# Tuning a minibinder against an archaeal PUA-like domain protein

The target is the rRNA small subunit methyltransferase F RNA-binding PUA-like domain-containing protein from Candidatus Woesearchaeota archaeon.

Target sequence: MAELQVLNTRKVKQFKKIILEQWGVDFDDSYLVLWRPDGSTYIVNKEIKKIDLSKLRIKNLGLFFAEWSRKDFCLSIEGSQIIGPKAKRNVIEFDKKQAEEWLLGQDAELTEKQLTETKGCFIVKYKKDFLGSGKIKNKVLQNSVPKTRRIGSIV

Starting minibinder sequence: MVRVYKEKEGDDLYLVFEDSKDGFTILSALLEDYPEIKSQLSVIFGEEIAKVQIEQAEEVLKQ

Here is the predicted structure of the unmutated complex.
């Protein structure tokens, strides 16, 4: 019973501060932020003011945005699609091979040109696409996106 | 695009509501809670989308 919780004002300020520090993006105030103790973080429109979360046994609500635990804050694929287009730093441009391996769920070996910073979580970009994020360890960008994430909804 | 469907996970049966128009907003909650789910859809998704979702949910639940 790890219940979704609406973040209070103080926690929302921390959430926004982390996004600003890691990517230089001023996060939109039009969302409520929901959080689980396991670090799963969701965003949902603020118009959802009257929902009583205690009356529903909810598995998921809103858009899965990020994993946030202690000092680690890494975006989901969907989160990277929201933040990435505006990001001013901590974005790594992948080549075709890196992007293909990343999409298969593999970690990515980084080139020396890609290793300008090692702190924080880095958004993966290939051409116009944002493919999630990860942390760098020993010249490798670790794929923190779970392989079982919601992918493959057929349009 | 509005999608409503059932999803089984272990012994639990969920009713899933998706709207890709608003950046892939999802609600997944236990199907047996549908009366309460129904009452909250307009709060979560807005009245226009909730109307479509309810129509689809009623179709799904007739199975």
């Amino acid at each position: 019973m790890a219940e979704l919780q609406v973040l209070n004002t103080r926690k929302v300020k921390q959430f926004k501060k982390i996004i600003l520090e890691q990517w230089g993006v001023d996060f939109d105030d039009s969302y409520l932020v929901l959080w689980r103790p396991d670090g799963s973080t969701y965003i949902v429109n603020k118009e959802i003011k009257k929902i009583d979360l205690s009356k529903l046994r909810i598995k998921n609500l809103g858009l899965f945005f990020a994993e946030w635990s202690r000092k680690d804050f890494c975006l989901s694929i969907e989160g990277s699609q929201i933040i990435g287009p505006k990001a001013k730093r901590n974005v790594i441009e992948f080549d075709k091979k890196q992007a293909e391996e990343w999409l298969l769920g593999q970690d990515a070996e980084l080139t020396e040109k890609q290793l300008t910073e090692t702190k924080g979580c880095f958004i993966v970009k290939y051409k116009k696409d944002f493919l999630g994020s990860g942390k760098i360890k020993n010249k490798v960008l670790q794929n923190s996106v779970p392989k079982t994430r919601r992918i493959g909804s057929i349009v | 695009m509005v999608r409503v469907y059932k999803e089984k996970e272990g012994d639990d049966l969920y009713l899933v509501f998706e709207d890709s128009k608003d950046g892939f907003t999802i609600l997944s909650a236990l199907l047996e809670d549908y009366p309460e789910i129904k009452s909250q859809l307009s709060v979560i998704f807005g009245e226009e989308i909730a109307k479509v979702q309810i129509e689809q949910a009623e179709e799904v639940l007739k199975q």

All structures and binding outcomes here are computed predictions, and none has been measured in an experiment.

## Trial 1: E9->R

Binder E9, on the first strand, forms a salt bridge with target K59. What happens when E9->R reverses its charge?

Result: Predicted binding is greatly reduced, and the starting design remains the current lead. The variant cannot be placed reliably on the target, probably because attraction to K59 has become repulsion.

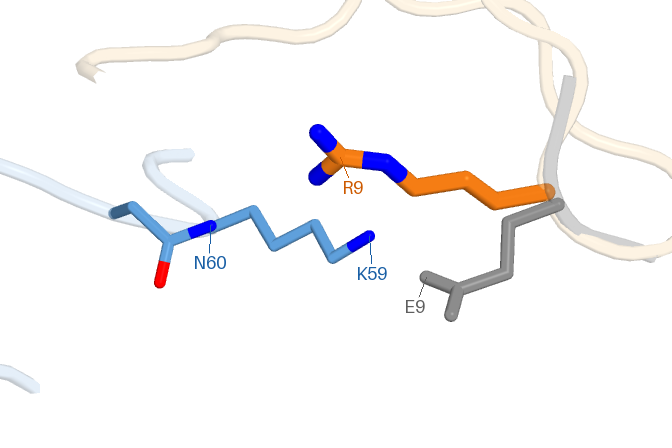
E9->R laid onto the earlier design's pose, with the old side chain in gray, the new one in orange and target K59 and N60 in blue. Only one of the repeated predictions is pictured each time, with dashes for its possible hydrogen bonds; the text follows the consensus of the predictions, so the two can differ.

## Trial 2: R3->H

On the same strand, binder R3 only grazes target S153. Does the shorter, mostly neutral side chain of R3->H make a difference?

Result: Predicted binding is essentially unchanged, so R3 stays. H3 has no lasting target contact, while binder Q40 picks up target L56. The original contact seems to matter little.

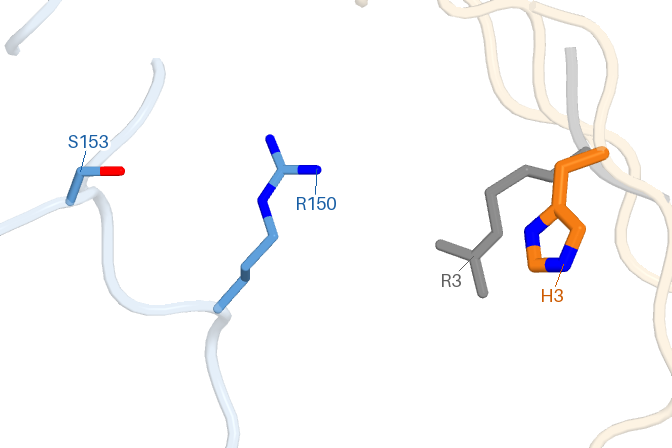
R3->H with target R150 and S153.

## Trial 3: Y5->R

Binder Y5, also on the first strand, makes no persistent contact with the target. How does Y5->R fare?

Result: The mutation is computed to be unfavorable and is dropped. No dependable bound arrangement emerges, and the contacts do not explain why. Tyrosine may help support the binder's own fold.

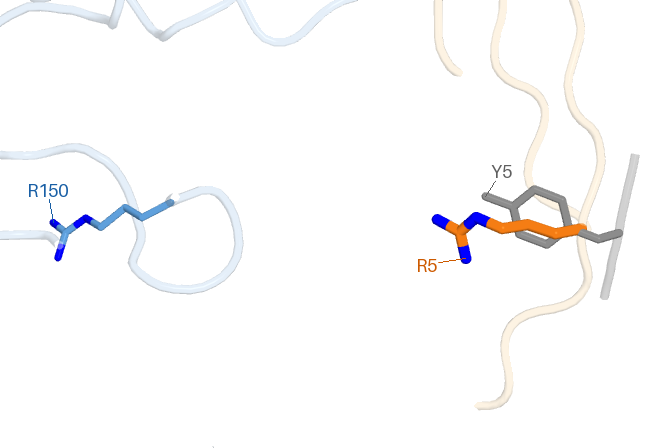
Y5->R with target R150.

## Trial 4: F24->E

Binder F24, in a loop, rests against target E78. What does F24->E do by placing an acid there?

Result: Predicted binding is about the same, and F24 is retained. E24 still lies against E78 despite their like charges. The aromatic ring appears dispensable, and water may soften the repulsion.

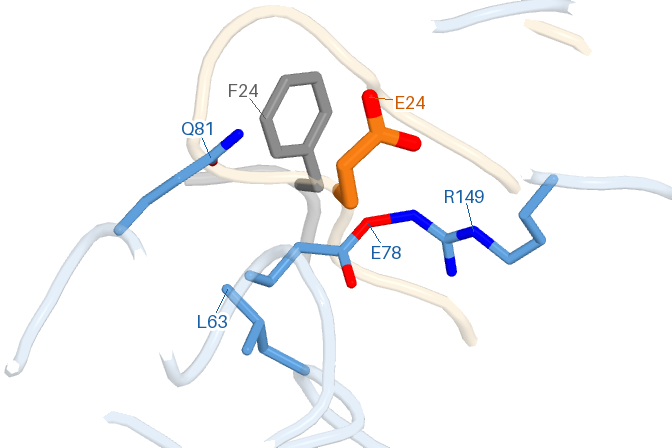
F24->E with target L63, E78, Q81 and R149.

## Trial 5: I44->A

Binder I44, on the first helix, nestles among target I48, I51 and L61. What follows when I44->A trims it to a methyl group?

Result: This mutation is expected to reduce affinity and is not kept. The variant's position on the target is uncertain. Alanine is probably too small to cover this hydrophobic patch.

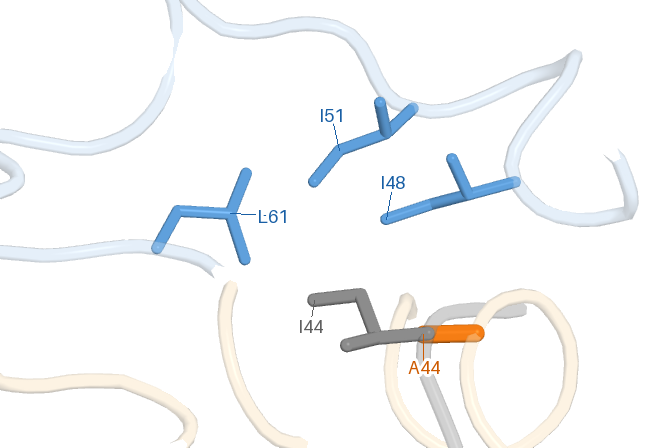
I44->A laid onto the earlier design's pose, with target I48, I51 and L61.

## Trial 6: Q40->H

One helical turn away, binder Q40 touches target I51 and hydrogen-bonds to the backbone of target D52. How does Q40->H, a ring in place of an amide, compare?

Result: Predicted binding is improved, and H40 joins the current lead. It keeps the I51 contact but loses the hydrogen bond. A flat ring may suit that nonpolar surface, though the contacts alone do not explain the gain.

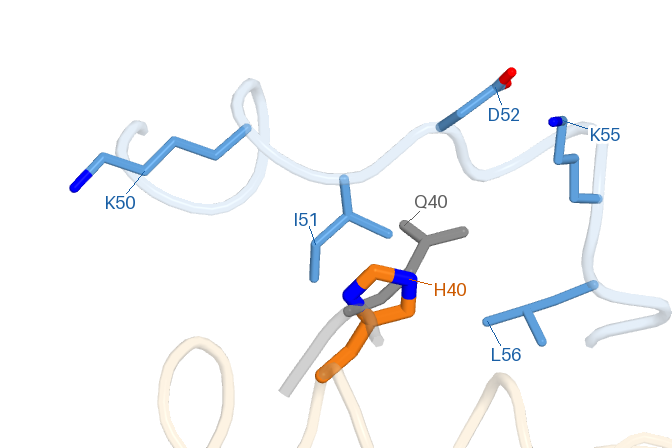
Q40->H with target I51, D52, K55 and L56.

## Trial 7: L27->I

Binder L27, on the third strand, sits against target I58 and L61. Does swapping it for its isomer, L27->I, matter?

Result: The variant scores far below the current lead and is discarded. I27 reaches L61 but not I58. Binder S28 loses its packing against target N60, and binder I44 against L61, although binder I37 gains target L56. Branching nearer the backbone likely upsets a close fit.

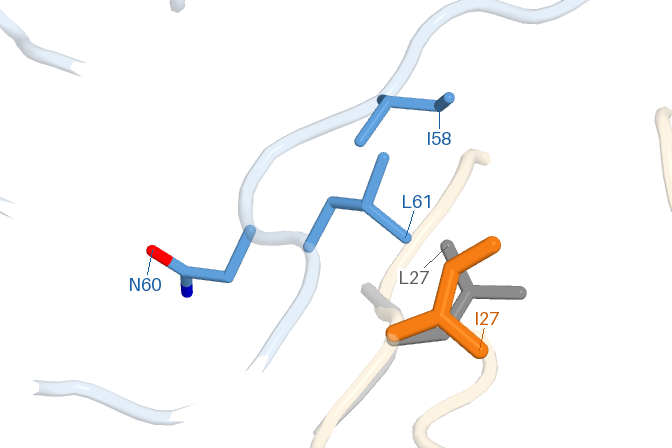
L27->I with target I58, N60 and L61.

## Trial 8: A29->L

Further along that strand, binder A29 also touches target I58. What does the added bulk of A29->L do?

Result: The mutation is computed to be neutral, so A29 stays. L29 contacts the same I58, and binder D33 now touches target L56. There seems to be room for leucine but little to gain from it.

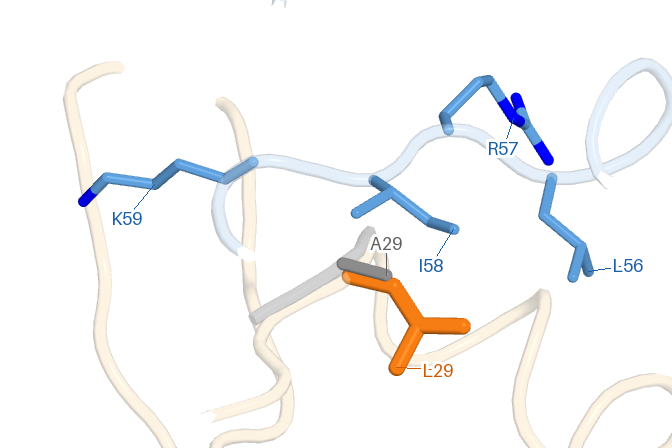
A29->L with target L56, R57, I58 and K59.

## Trial 9: T25->Y

Binder T25, on the third strand, lies against target G62. How does a large aromatic side chain, T25->Y, fare here?

Result: The mutation is expected to enhance affinity and is carried forward. Y25 covers target L63 as well as G62, so its longer reach probably buries more nonpolar surface.

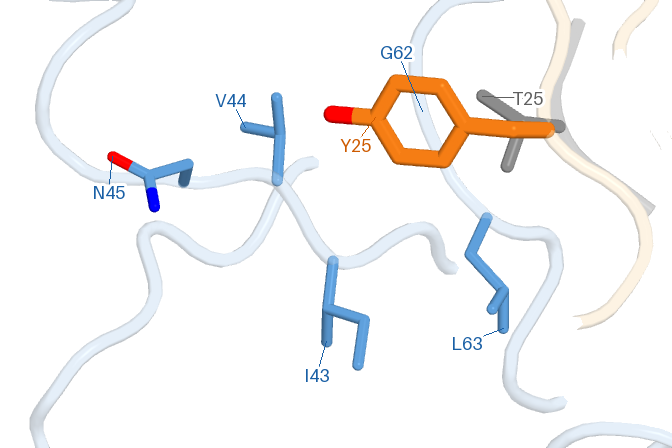
T25->Y with target V44, N45, G62 and L63.

## Trial 10: I26->T

Binder I26 leans on target N60 and pairs backbone to backbone with target G62. What changes with the smaller, more polar I26->T?

Result: Predicted binding is effectively unchanged, and I26 remains. T26 keeps the backbone hydrogen bond but loses N60, and binder F24 loses target E78. The backbone seems to matter more here than the side chain.

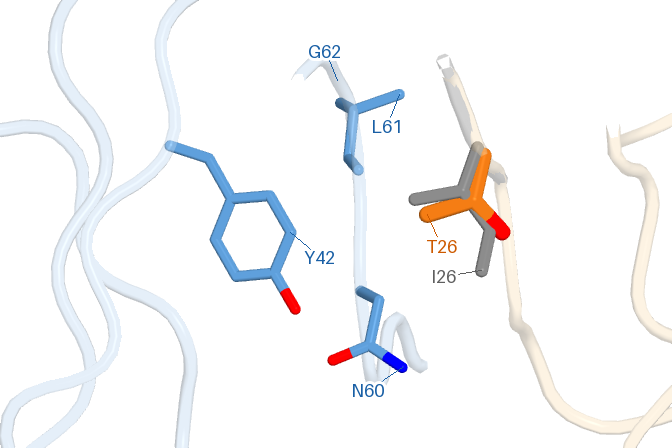
I26->T with target Y42, N60, L61 and G62.

## Trial 11: F24->R

In the current lead, binder F24 touches target E78 and I151. What is the effect of a positive charge in this loop, F24->R?

Result: The variant scores above the current lead and replaces it. The ring's packing is gone, and the backbone of R24 hydrogen-bonds to E78. No salt bridge appears, but general attraction to E78 could explain why arginine helps where glutamate makes no difference.

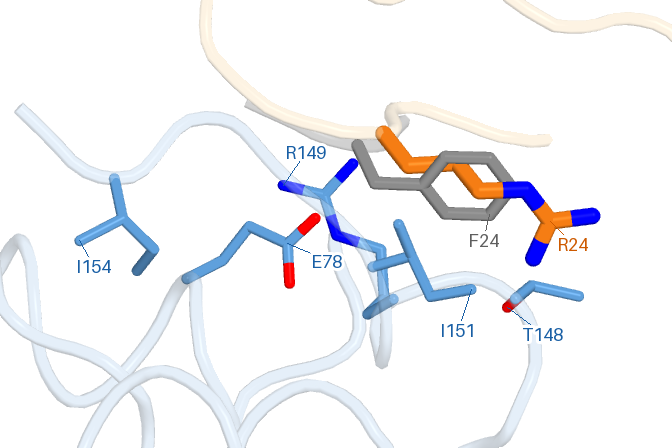
F24->R with target E78, R149 and I151.

## Trial 12: L30->M

Binder L30, on the third strand, rests on target R57, and their backbones share a hydrogen bond. Does the more flexible L30->M alter anything?

Result: Predicted affinity holds level, and L30 is kept. M30 makes both of the same interactions, suggesting that either nonpolar side chain can lie along the arginine.

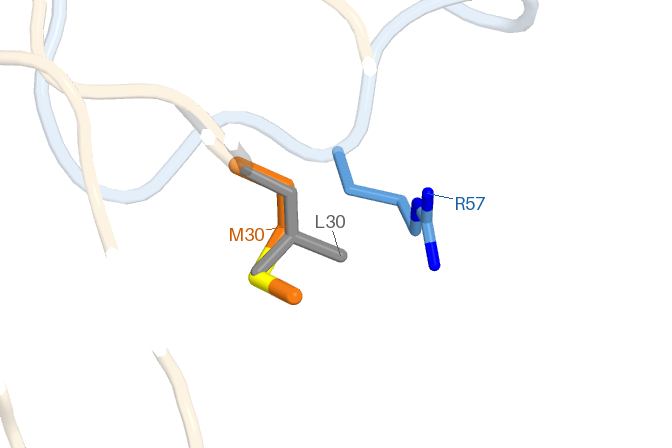
L30->M with target R57.

## Trial 13: Y25->T

Binder Y25 spans target G62 and L63. With binder R24 now present, what does the reversion Y25->T do?

Result: Predicted binding is reduced, so Y25 stays. T25 touches only G62, and R24 loses its hydrogen bond to target E78. Tyrosine may both cover L63 and steady the neighboring loop.

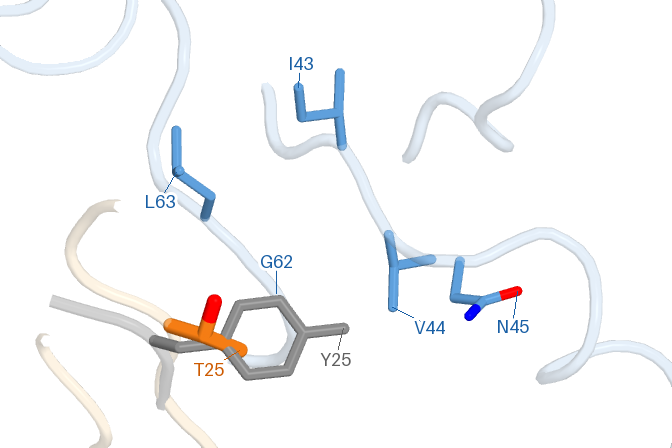
Y25->T with target V44, N45, G62 and L63.

## Trial 14: V43->Y

Binder V43, on the first helix, meets target E47 and I51. How does this site respond to the larger V43->Y?

Result: The mutation is computed to be unfavorable and is set aside. Y43 keeps I51 but trades E47 for target K50. The ring may fit less snugly than compact valine.

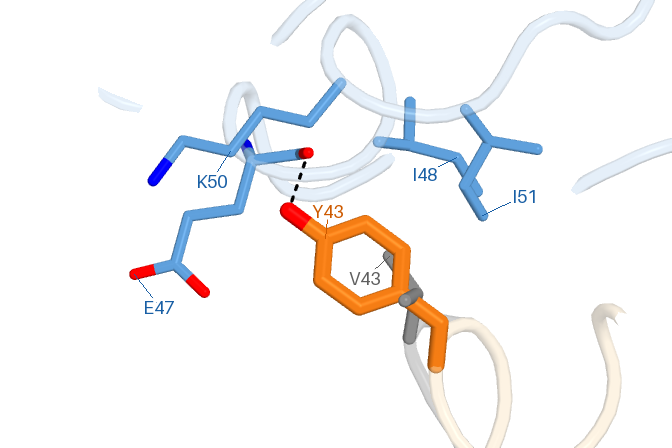
V43->Y with target E47, I48, K50 and I51.

## Trial 15: I37->V

On the same helix, binder I37 only brushes target L56. What comes of removing one carbon with I37->V?

Result: The variant scores level with the current lead, which keeps I37. V37 settles against L56, while binder E36 loses contact with target K55. These small shifts may cancel.

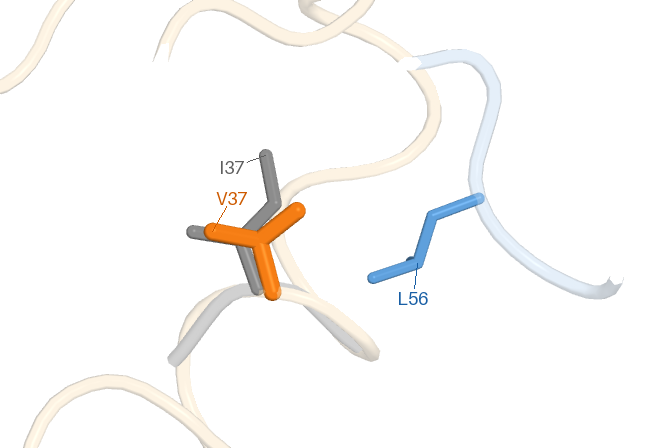
I37->V with target L56.

## Trial 16: D33->L

Binder D33, in a loop, forms a salt bridge with target R57 and hydrogen-bonds to its backbone. What if D33->L makes this position hydrophobic?

Result: The mutation is expected to reduce affinity, and D33 is retained. L33 touches target L56 and R57, and binder H40 gains L56, but both of aspartate's polar links vanish. Binder L30 also loses its backbone bond to R57, and binder E32 its packing and salt bridge there. D33 appears to hold this network together.

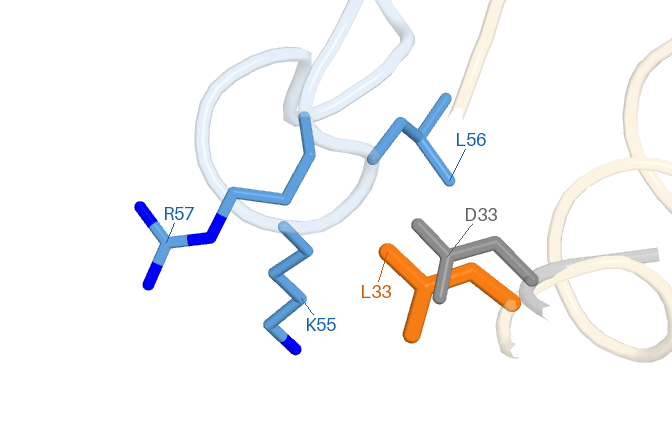
D33->L with target K55, L56 and R57.

## Trial 17: Y25->E

The ring of binder Y25 lies across target G62 and L63. How does a flexible acid, Y25->E, compare?

Result: The variant scores below the current lead and is dropped. E25 only skims those residues, binder R24 loses its bond to target E78, and binder S28 no longer packs against target N60. Like threonine, glutamate probably lacks the broad surface this site favors.

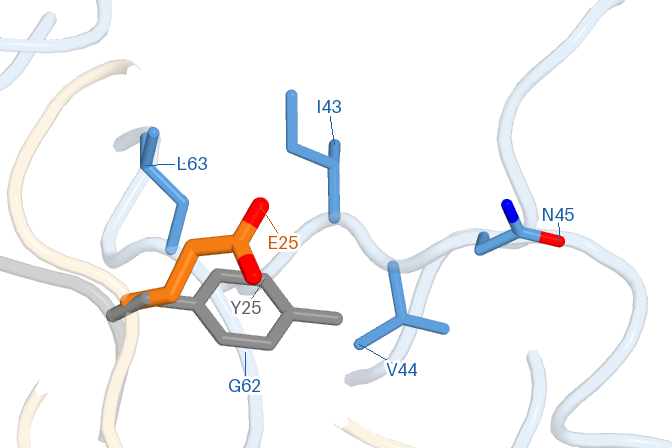
Y25->E with target V44, N45, G62 and L63.

## Trial 18: L27->I

Binder L27 still contacts target I58 and L61. What does L27->I do now that the binder carries R24 and Y25?

Result: Predicted binding is again reduced, and L27 stays. I27 misses I58, and packing is again lost between binder S28 and target N60 and between binder I44 and L61. Binder Y25 gains contact with target V44 and a hydrogen bond to the backbone of target N45, and S28 gains one to the backbone of N60. These additions apparently cannot replace leucine's fit.

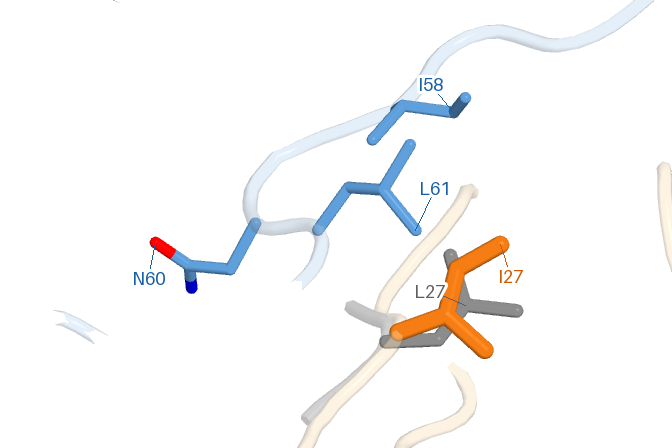
L27->I with target I58, N60 and L61.

## Trial 19: I44->H

Binder I44 remains against target I48, I51 and L61. What happens when I44->H puts a polar ring there?

Result: The mutation is computed to be strongly unfavorable and is not adopted. H44 touches the same residues, and binder D33 gains target L56, so lost contacts are no explanation. Burying polar nitrogens among hydrocarbon side chains is the likely cost.

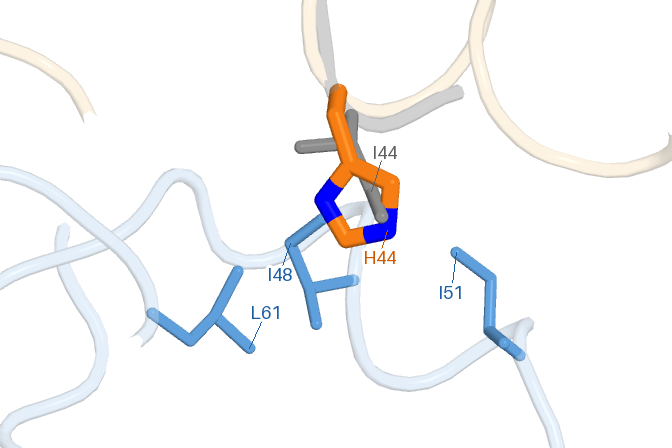
I44->H with target I48, I51 and L61.

## The final design

The best design carries F24->R + T25->Y + Q40->H. It scores far above the starting design, and its interface is predicted with confidence.

Final sequence: MVRVYKEKEGDDLYLVFEDSKDGRYILSALLEDYPEIKSHLSVIFGEEIAKVQIEQAEEVLKQ

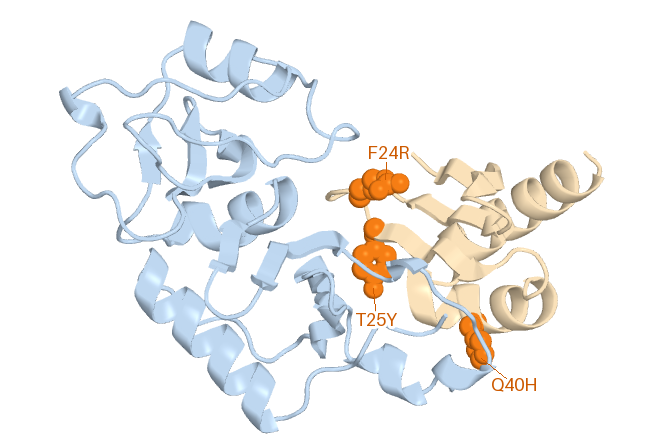
The final complex, with the target in pale blue, the binder in pale orange and the side chains that differ from the start as orange spheres.

## What this target wants from a binder

The predictions favor a binder strand that pairs with the target backbone between R57 and G62, through binder I26, S28 and L30. On that strand they prefer a broad side chain such as tyrosine at 25, reaching target L63, and leucine at 27, touching both target I58 and L61. Binder positions 26, 29 and 30 tolerate the substitutions tried.

Against the target's hydrophobic patch of I48, I51 and L61, they favor a sizable nonpolar residue at binder position 44, with compact valine at 43 and histidine at 40. Charges should complement the target, with acids at binder positions 9 and 33 for target K59 and R57, and arginine at binder position 24 near target E78.

On the binder, the predictions argue against a positive charge at 9, arginine at 5, threonine or glutamate at 25, isoleucine at 27, a hydrophobic replacement at 33, a bulky ring at 43, and a tiny or polar side chain at 44.